Engineer: The chemical problem at this site is how to cover a surface that mixes oily side chains with charged and polar ones, which need partners if they give up their water. The target is a BFN domain-containing protein from Nitrospirota, and the binder is a helical minibinder of 71 residues.

Target sequence: MEEHAPQTTEPLIQLEVNRVVEDSTTDTRIVVLTRADGASDLFMVWVGASEGEAIRRALDTSTTPRPMSHDLIKSFGEHLGVKMERAVLTDVKSSTYYATVFLENKGVVRTIDSRPSDAFALALRCRAPIYVTQDVWTRRSGQNLDAWLSKLETKNIGAQEV

Starting binder: SSRERREMIELLEFIERFLEERIDEVEEQLAEAEERGEPEDQIAIYRAQLRPLRNALSKARPTLRRLRAAQ

A model of the two together, with the target as the first chain:
């Protein structure tokens, strides 16, 4: 028996990738997303350095040389008549977010489980909207923020040699 | 670098606003729960939500001040 996926019937909140910022406390990147409805709010996802740069390149029109990964995936979809319809952040477990990519071909929608970093990188290239479920929005982590701010405070102190 | 500092300042400004708004939300929920006379254990859940948010805000603000002053 197939279980129904609650996220397909839940209200969705549309997000936009605002920027990718280097996390000076680690070798990671912070993907900052804001609400598309203009509400002054934010959603932060930590990703690896290479994953963050793939997202930054899609957000910016940089001339920096790029690996073929996400561009090739987009090209394959285009050549096969597949449209990326949307990306949805569908779960969070132990501070790890999970994404689902919705693909459409000839009126049929199919899904692929994805890392958030890949979902963002593809959505930007394909100009597909990004959403989060209400459940994930509610459970988004303030806990990681406190720990990160503590690390940032310590780093700044070390930079002020006496 | 100058660009890294500016990006971090902008991010911390976003974080400060986010924390303030989230704290306001939870404080409103807590006030409503107290007015309704909800059980002690439910009230404690709201307070537990507020602690890490307030701690984060108390760290974000001085850090933001330091970065702005470091010019």
């Amino acid at each position: 028996m197939e279980e129904h996926a609650p996220q397909t019937t839940e209200p969705l909140i549309q997000l936009e990738v605002n920027r990718v910022v280097e996390d000076s406390t680690t070798d990671t990147r912070i993907v900052v997303l804001t609400r598309a409805d203009g509400a002054s709010d934010l959603f932060m996802v930590w990703v690896g350095a290479s994953e963050g740069e793939a997202i930054r390149r899609a957000l910016d029109t940089s001339t920096t040389p790029r690996p073929m990964s996400h561009d090739l995936i987009k090209s394959f979809g285009e050549h096969l008549g597949v449209k990326m319809e949307r990306a949805v952040l569908t779960d969070v477990k132990s501070s790890t977010y999970y994404a689902t990519v919705f693909l459409e071909n000839k009126g049929v929608v199919r899904t692929i489980d994805s890392r958030p970093s890949d979902a963002f990188a593809l959505a930007l290239r394909c100009r597909a909207p990004i959403y989060v479920t209400q459940d994930v929005w509610t459970r988004r982590s303030g806990q990681n923020l406190d720990a990160w701010l503590s690390k940032l405070e310590t780093k700044n102190i070390g930079a002020q040699e006496v | 670098s100058s660009r890294e500092r500016r990006e971090m300042i902008e991010l911390l400004e976003f974080i400060e606003r986010f924390l303030e708004e989230r704290i306001d939300e939870v404080e409103e929920q807590l006030a409503e729960a107290e007015e309704r006379g909800e059980p002690e254990d439910q009230i404690a859940i709201y307070r537990a939500q507020l602690r890490p948010l307030r701690n984060a805000l108390s760290k974000a603000r001085p850090t933001l001040r330091r970065l702005r002053a470091a010019q």

Analyst: The structures and every rise or fall in affinity are computed, with no measurement to confirm them. Each candidate is compared with the reference, meaning the best design up to that point, and replacements are always in the binder.

Engineer: What does L19S, in the first helix, do?

Analyst: Predicted affinity decreases. The binder's Leu19 only grazes target Leu145, and serine keeps no lasting contact at all. Elsewhere, binder Lys59 gains packing against target Ser150, while binder Ala60 loses target Leu149. The leucine may matter beyond its light contact, perhaps by supporting the binder's own fold, and it stays.

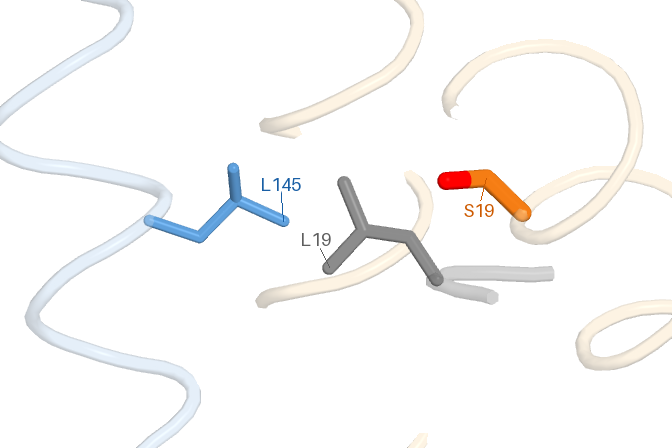
L19S beside target Leu145, with the old side chain gray, the new one orange and the target's residues blue. In every panel, a dashed line is a polar contact in that particular model; the discussion ignores those that don't recur across predictions.

Engineer: And F18S, one position earlier?

Analyst: Predicted affinity is about the same. The binder's Phe18 lies against Asp41 and Leu42 in a target loop. Serine still touches Leu42 and adds a hydrogen bond to its backbone, while binder Met8 loses target Leu152. The polar bond may compensate for the missing ring, but the reference stays as it is.

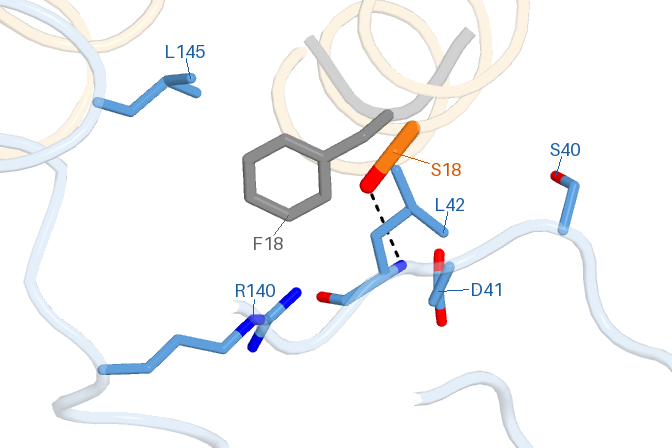
F18S with target Ser40, Asp41, Leu42, Arg140 and Leu145.

Engineer: How does I15F fare?

Analyst: Predicted affinity decreases sharply. The binder's Ile15, in the first helix, nestles against target Met44, Leu145 and Trp148. With phenylalanine, the binder cannot be placed reliably, so there are no new contacts to read. A reasonable inference is that this hydrophobic patch lacks room for a rigid ring.

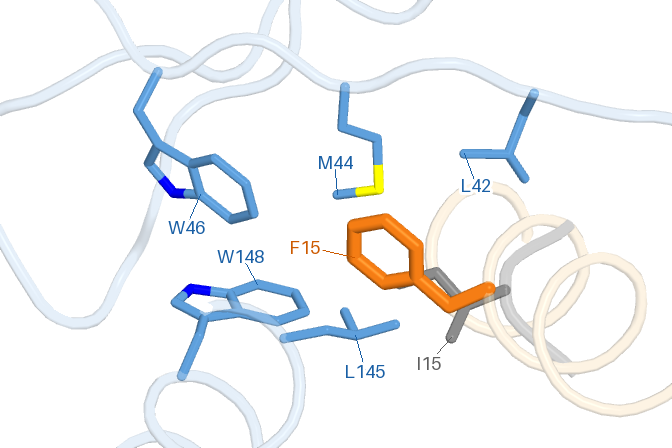
I15F laid onto the reference's pose, among target Leu42, Met44, Trp46, Leu145 and Trp148.

Engineer: What about F18H?

Analyst: It leaves predicted affinity essentially unchanged and is not kept. Histidine rests against target Ser40 and Leu42, where phenylalanine meets Asp41 and Leu42. Binder Arg22 gains a salt bridge to target Asp41, and binder Glu25 a hydrogen bond to target Ser40. These links bring no net benefit, possibly because water competes for the same groups.

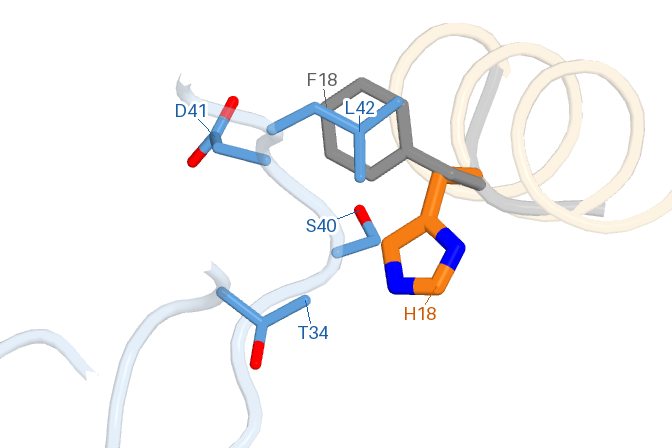
F18H near target Thr34, Ser40, Asp41 and Leu42, with the old binder laid onto the new pose.

Engineer: What happens with L19Y?

Analyst: There is a large decrease in predicted affinity. Leucine's light touch on target Leu145 gives way to a complex with no dependable arrangement. Since the smaller serine also does worse, binder position 19 seems to suit a medium-sized aliphatic side chain, with tyrosine probably too bulky.

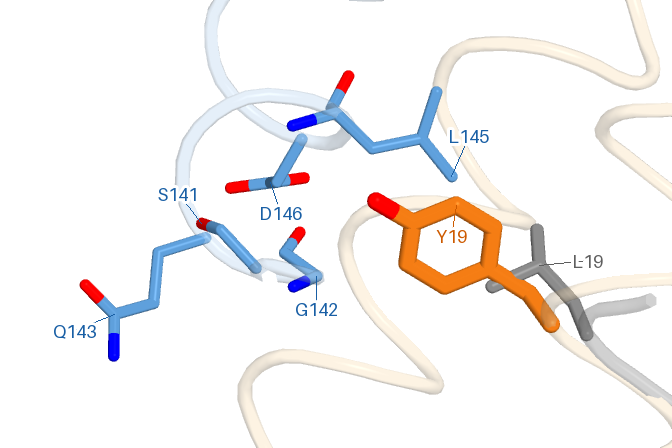
L19Y laid onto the reference's pose, beside target Ser141, Gly142, Gln143, Leu145 and Asp146.

Engineer: And L11F, earlier in the same helix?

Analyst: Predicted affinity holds about level. The binder's Leu11 contacts target Val21 and Trp148, and phenylalanine keeps both while reaching Val32 on a target strand. Meanwhile binder Ile15 loses its contact with Trp148. The ring appears to redistribute hydrophobic packing without improving it, and leucine remains.

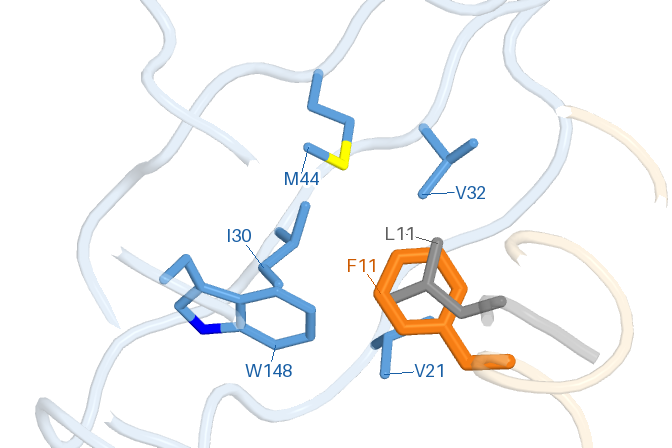
L11F among target Val21, Ile30, Val32, Met44 and Trp148.

Engineer: What does adding a hydroxyl through F18Y do?

Analyst: It makes no appreciable difference to predicted affinity. Tyrosine retains target Leu42 and exchanges packing against Asp41 for a hydrogen bond to target Arg140. Binder Lys59 also settles against target Ser150. Serine, histidine and tyrosine all roughly match phenylalanine, which suggests a permissive position facing these loops.

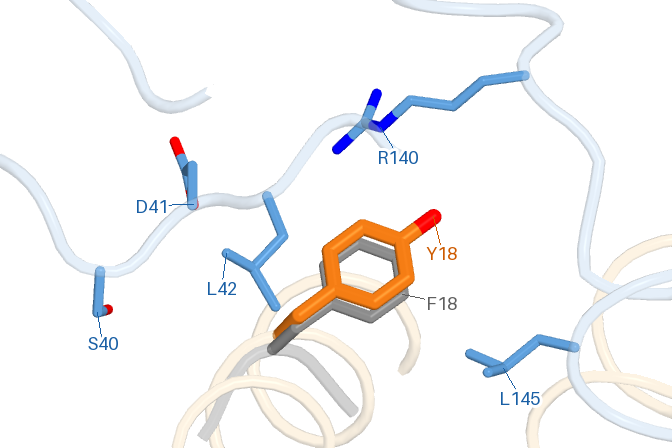
F18Y with target Ser40, Asp41, Leu42, Arg140 and Leu145.

Engineer: How does a candidate combining F18Y, E21P, A56V and T63M do?

Analyst: Predicted affinity decreases steeply, and no trustworthy bound structure emerges. In the reference, binder Phe18 meets target Asp41 and Leu42, and binder Glu21 meets target Ser40. On the binder's second helix, Ala56 skims target Asp146 and Leu149, and Thr63 contacts target Leu152. Proline is a plausible culprit because it disrupts helical hydrogen bonding, but only F18Y, which is neutral alone, has a separate comparison.

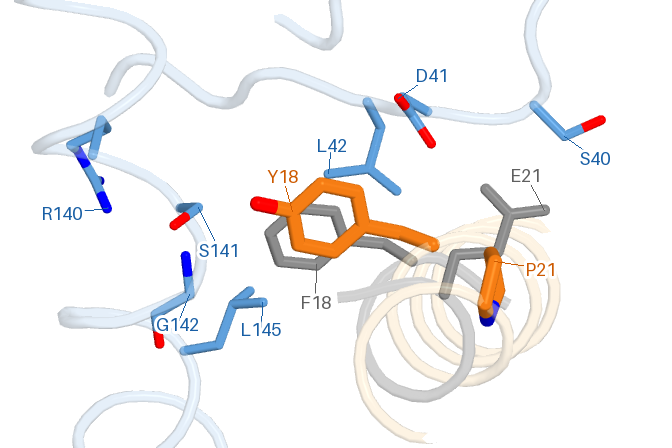
F18Y and E21P near target Ser40, Asp41, Leu42, Arg140 and Leu145.

Engineer: What about A56G by itself?

Analyst: Predicted affinity decreases. Glycine, like alanine, only brushes target Asp146 and Leu149, so the contacts do not explain the result. Its more flexible backbone may make the binder's second helix less stable.

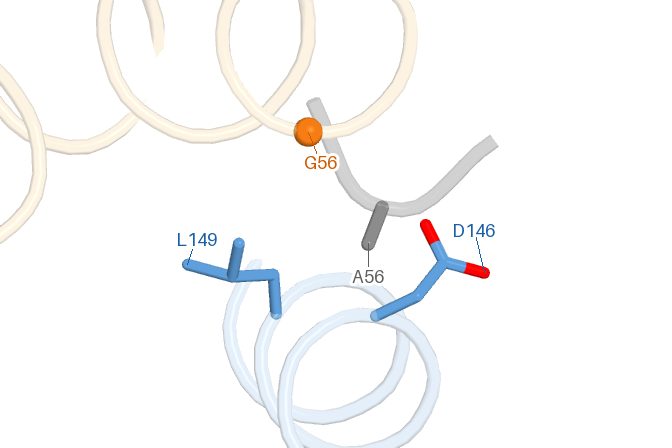
A56G beside target Asp146 and Leu149.

Engineer: And F14V, back in the first helix?

Analyst: Predicted affinity scarcely moves. Valine lies against target Leu42 just as phenylalanine does, so an aromatic ring seems unnecessary for that contact. The starting design is still the reference.

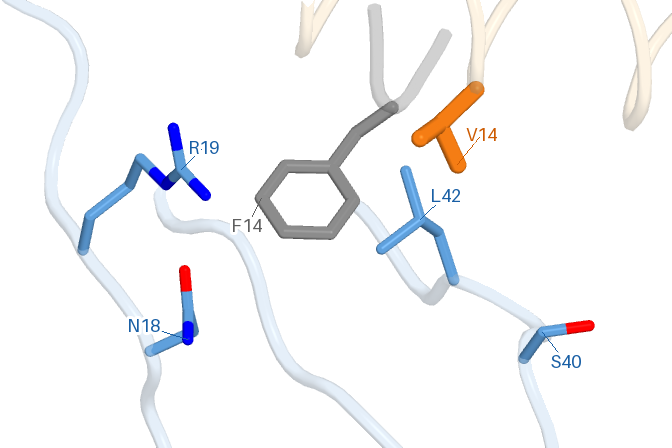
F14V with target Asn18, Arg19, Ser40 and Leu42.

Engineer: What comes of F14Y, I15D, F18N and L19M together?

Analyst: A large decrease in predicted affinity follows, with the binder's placement left uncertain. The original side chains form a hydrophobic face toward target Leu42, Met44, Leu145 and Trp148. Aspartate at binder position 15 would bury a charge among nonpolar groups, which is a likely cause, although this candidate cannot separate the replacements.

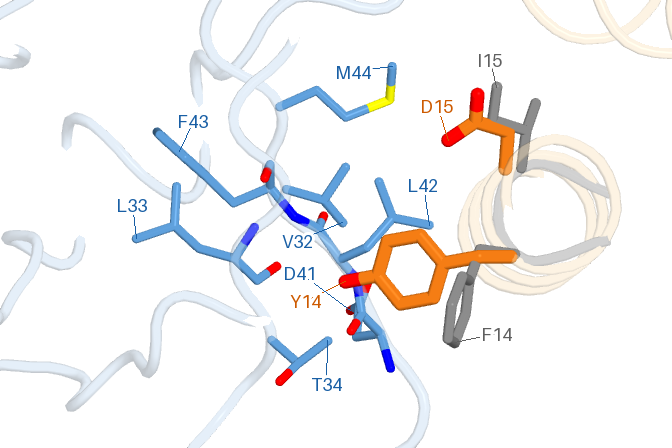
I15D and F14Y laid onto the reference's pose, near target Val32, Thr34, Leu42 and Met44.

Engineer: How does F14M fare?

Analyst: Predicted affinity increases, and this candidate becomes the reference. Methionine keeps target Leu42 and also reaches Arg19 on a target strand. Its long, flexible chain may fit where neither a ring nor a short valine can. Other shifts may contribute: binder Glu4 gains contact with target Glu22 and Ile157, and binder Glu7 forms a salt bridge with target Arg56. Binder Phe18, however, loses Leu42.

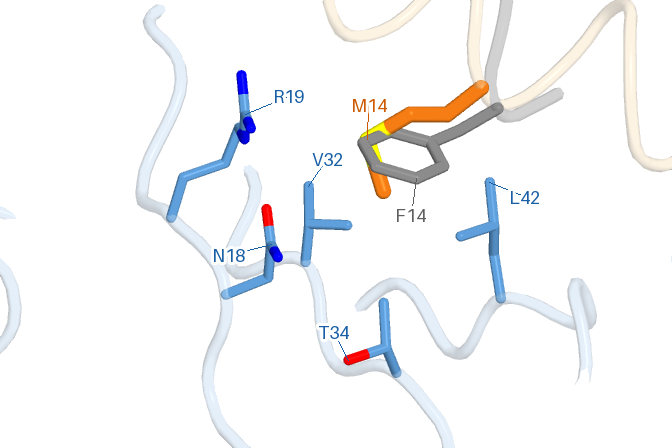
F14M among target Asn18, Arg19, Val32, Thr34 and Leu42.

Engineer: What about F18S, E21S, P52L and T63I on that background?

Analyst: Together they increase predicted affinity, and all are carried forward. Binder Phe18, by now against target Ser40 and Asp41, gives way to a serine that contacts Asp41 and Leu42 and hydrogen-bonds to the Leu42 backbone. The hydrogen bond from binder position 21 moves from target Ser40 to Asp41.

In the binder's second helix, Pro52 hardly reaches target Asp146, whereas leucine rests against both it and Gly142. Binder Ile63 keeps threonine's contact with target Leu152 and adds Glu153. Binder Ile15 also regains target Met44, and binder Arg5 pairs with target Glu161. Small polar groups at the loop and fuller packing along the target helix may both help, but no single replacement can take the credit.

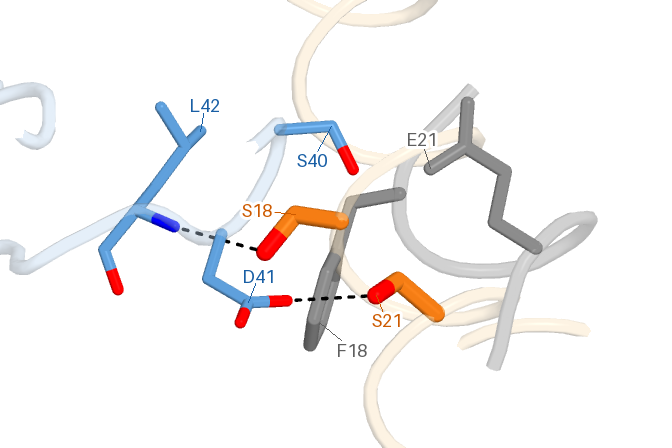
F18S and E21S beside target Ser40, Asp41 and Leu42.

Engineer: What does I15V do?

Analyst: Predicted affinity stays about where it is, and isoleucine is retained. Valine holds target Met44 and Leu145 but loses Trp148, which binder Leu12 now contacts. That neighbor may cover for the missing carbon. Position 15 appears to accept a slightly smaller aliphatic group much more readily than a ring.

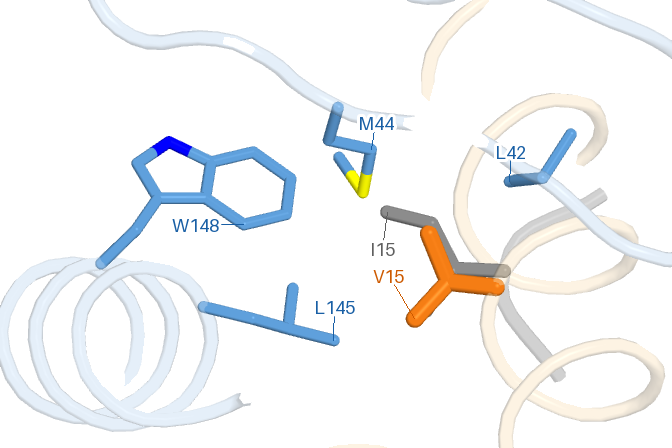
I15V with target Leu42, Met44, Leu145 and Trp148.

Engineer: And N55Q, in the second helix?

Analyst: There is no real change in predicted affinity, so the reference stands. Asparagine and glutamine both make only glancing contact with target Asp146. Lengthening the amide side chain creates no new interaction.

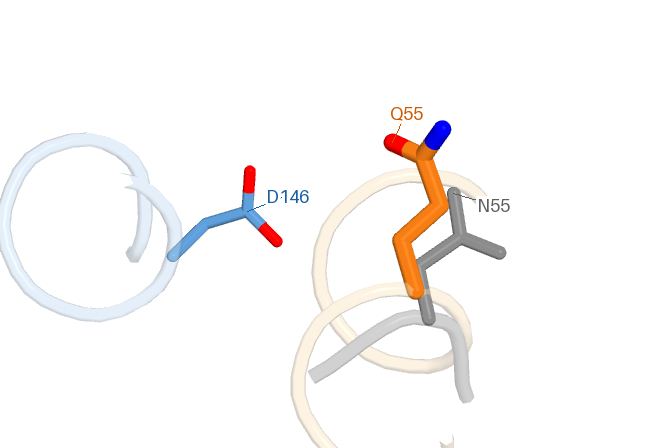
N55Q beside target Asp146.

Engineer: How do E7D, S18G, A60E and I63V do together?

Analyst: Predicted affinity decreases greatly. Binder Asp7 loses glutamate's faint contact with target Arg19, and binder Gly18 loses serine's packing and its hydrogen bond to the target's Leu42 backbone. Binder Glu60 still meets target Leu149, now setting a charge against a nonpolar group, while binder Val63 keeps target Leu152 and Glu153. The bond from binder Ser21 to target Asp41 also disappears. A looser hold on the loop and a poorly placed charge are both plausible causes, and neither is isolated.

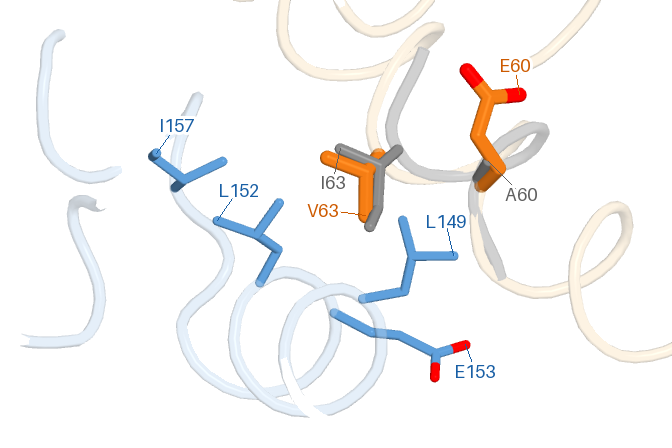
I63V and A60E near target Leu149, Leu152, Glu153 and Ile157.

Engineer: What about M8Q, E10K, I15V and S21G?

Analyst: This combination decreases predicted affinity. Binder positions 8 and 15 both lose target Trp148, although binder Leu12 picks it up. Lysine at binder position 10 removes a salt bridge to target Arg19, and glycine at 21 removes the hydrogen bond to target Asp41. Because I15V alone is neutral, the cost probably comes from the other replacements or from their combination with it.

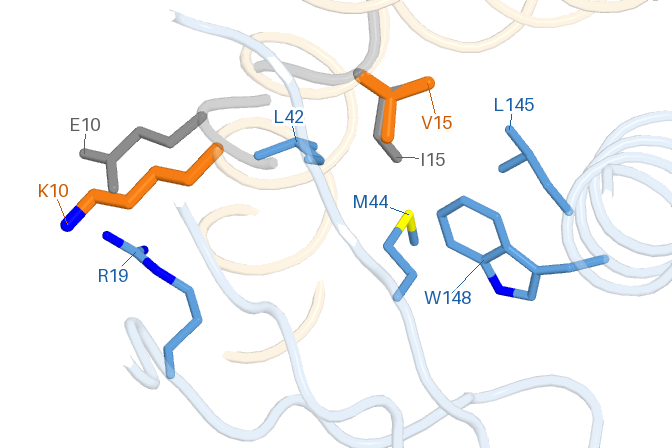
I15V and E10K with target Arg19, Leu42, Met44, Leu145 and Trp148.

Engineer: What happens with K59D?

Analyst: Predicted affinity decreases, so lysine stays. From the second helix, binder Lys59 forms a salt bridge with target Asp146, hydrogen-bonds to Ser150 and lies along Leu149 and Glu153. Aspartate keeps only the Leu149 packing and brings a negative charge near Asp146. A new salt bridge between binder Arg66 and target Glu153 apparently cannot offset the repulsion and shorter reach.

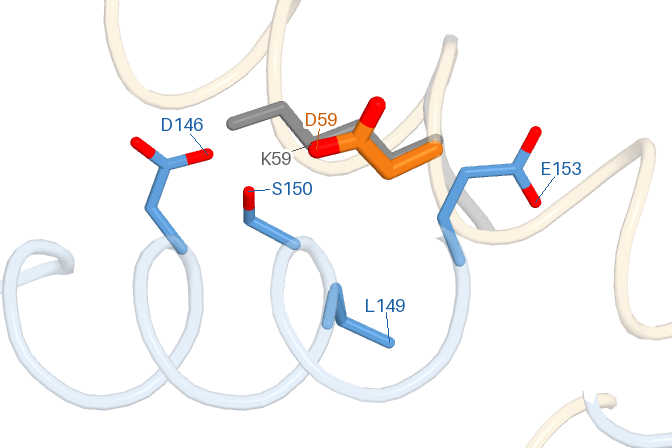
K59D among target Asp146, Leu149, Ser150 and Glu153.

Engineer: And N55S?

Analyst: Predicted affinity increases, making this candidate the reference. Where asparagine only skims target Asp146, serine forms a hydrogen bond to it. Binder Ala56 also gains packing and a backbone hydrogen bond with Asp146, and binder Lys59 adds packing against target Ser150. The short hydroxyl side chain may let the helices sit together more snugly than either amide allows.

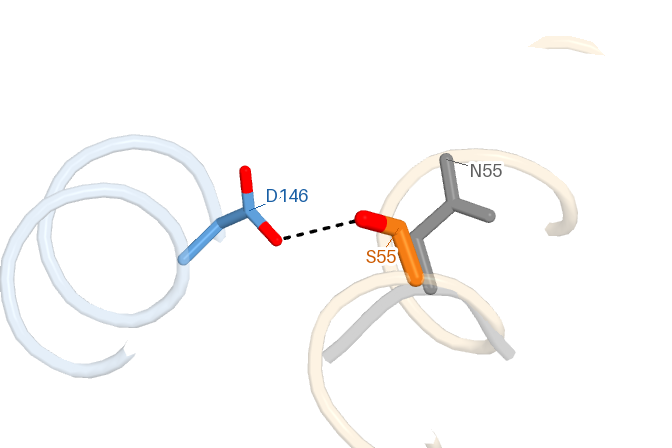
N55S beside target Asp146.

Engineer: Which design is best overall?

Analyst: That last candidate, which carries F14M, F18S, E21S, P52L, N55S and T63I. Its predicted affinity is far above that of the start, and its interface is modelled with confidence.

Final binder: SSRERREMIELLEMIERSLESRIDEVEEQLAEAEERGEPEDQIAIYRAQLRLLRSALSKARPILRRLRAAQ

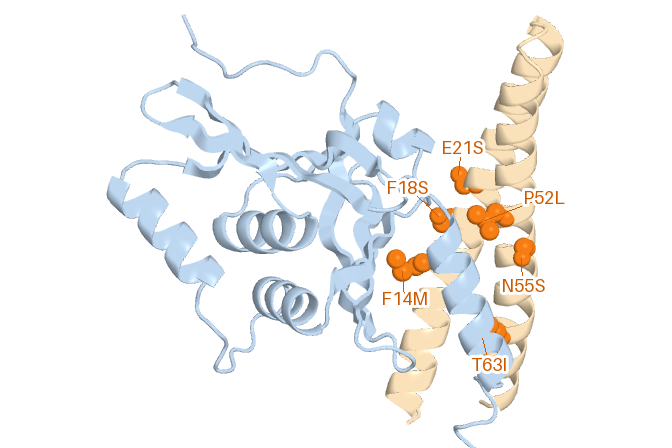
The whole final complex, with the target pale blue, the binder pale orange and side chains that differ from the start as orange spheres.

Engineer: So what does this target want from a binder?

Analyst: The predictions favor a hydrophobic face on the binder's first helix. Isoleucine or valine at 15 suits the patch formed by target Met44, Leu145 and Trp148, flanked by binder Met8, Leu11 and Leu19. Flexible methionine is preferred at 14, against target Leu42. Binder position 18 is tolerant, and serines at 18 and 21, adopted as part of a group, supply hydrogen bonds to the target loop at Asp41 and Leu42.

On the second helix, they favor surrounding target Asp146 with packing from binder Leu52 and Ala56, a small hydrogen-bond donor at 55 and a long, positive side chain at 59. Binder Ala60 and Ile63 continue the nonpolar contact along target Leu149 and Leu152.

They disfavor aromatic rings at binder positions 15 and 19, serine at 19, glycine at 56 and aspartate at 59. Proline at 21, acidic residues at 15 or 60, and glycine at 18 or 21 also look risky, though that evidence comes only from combined replacements.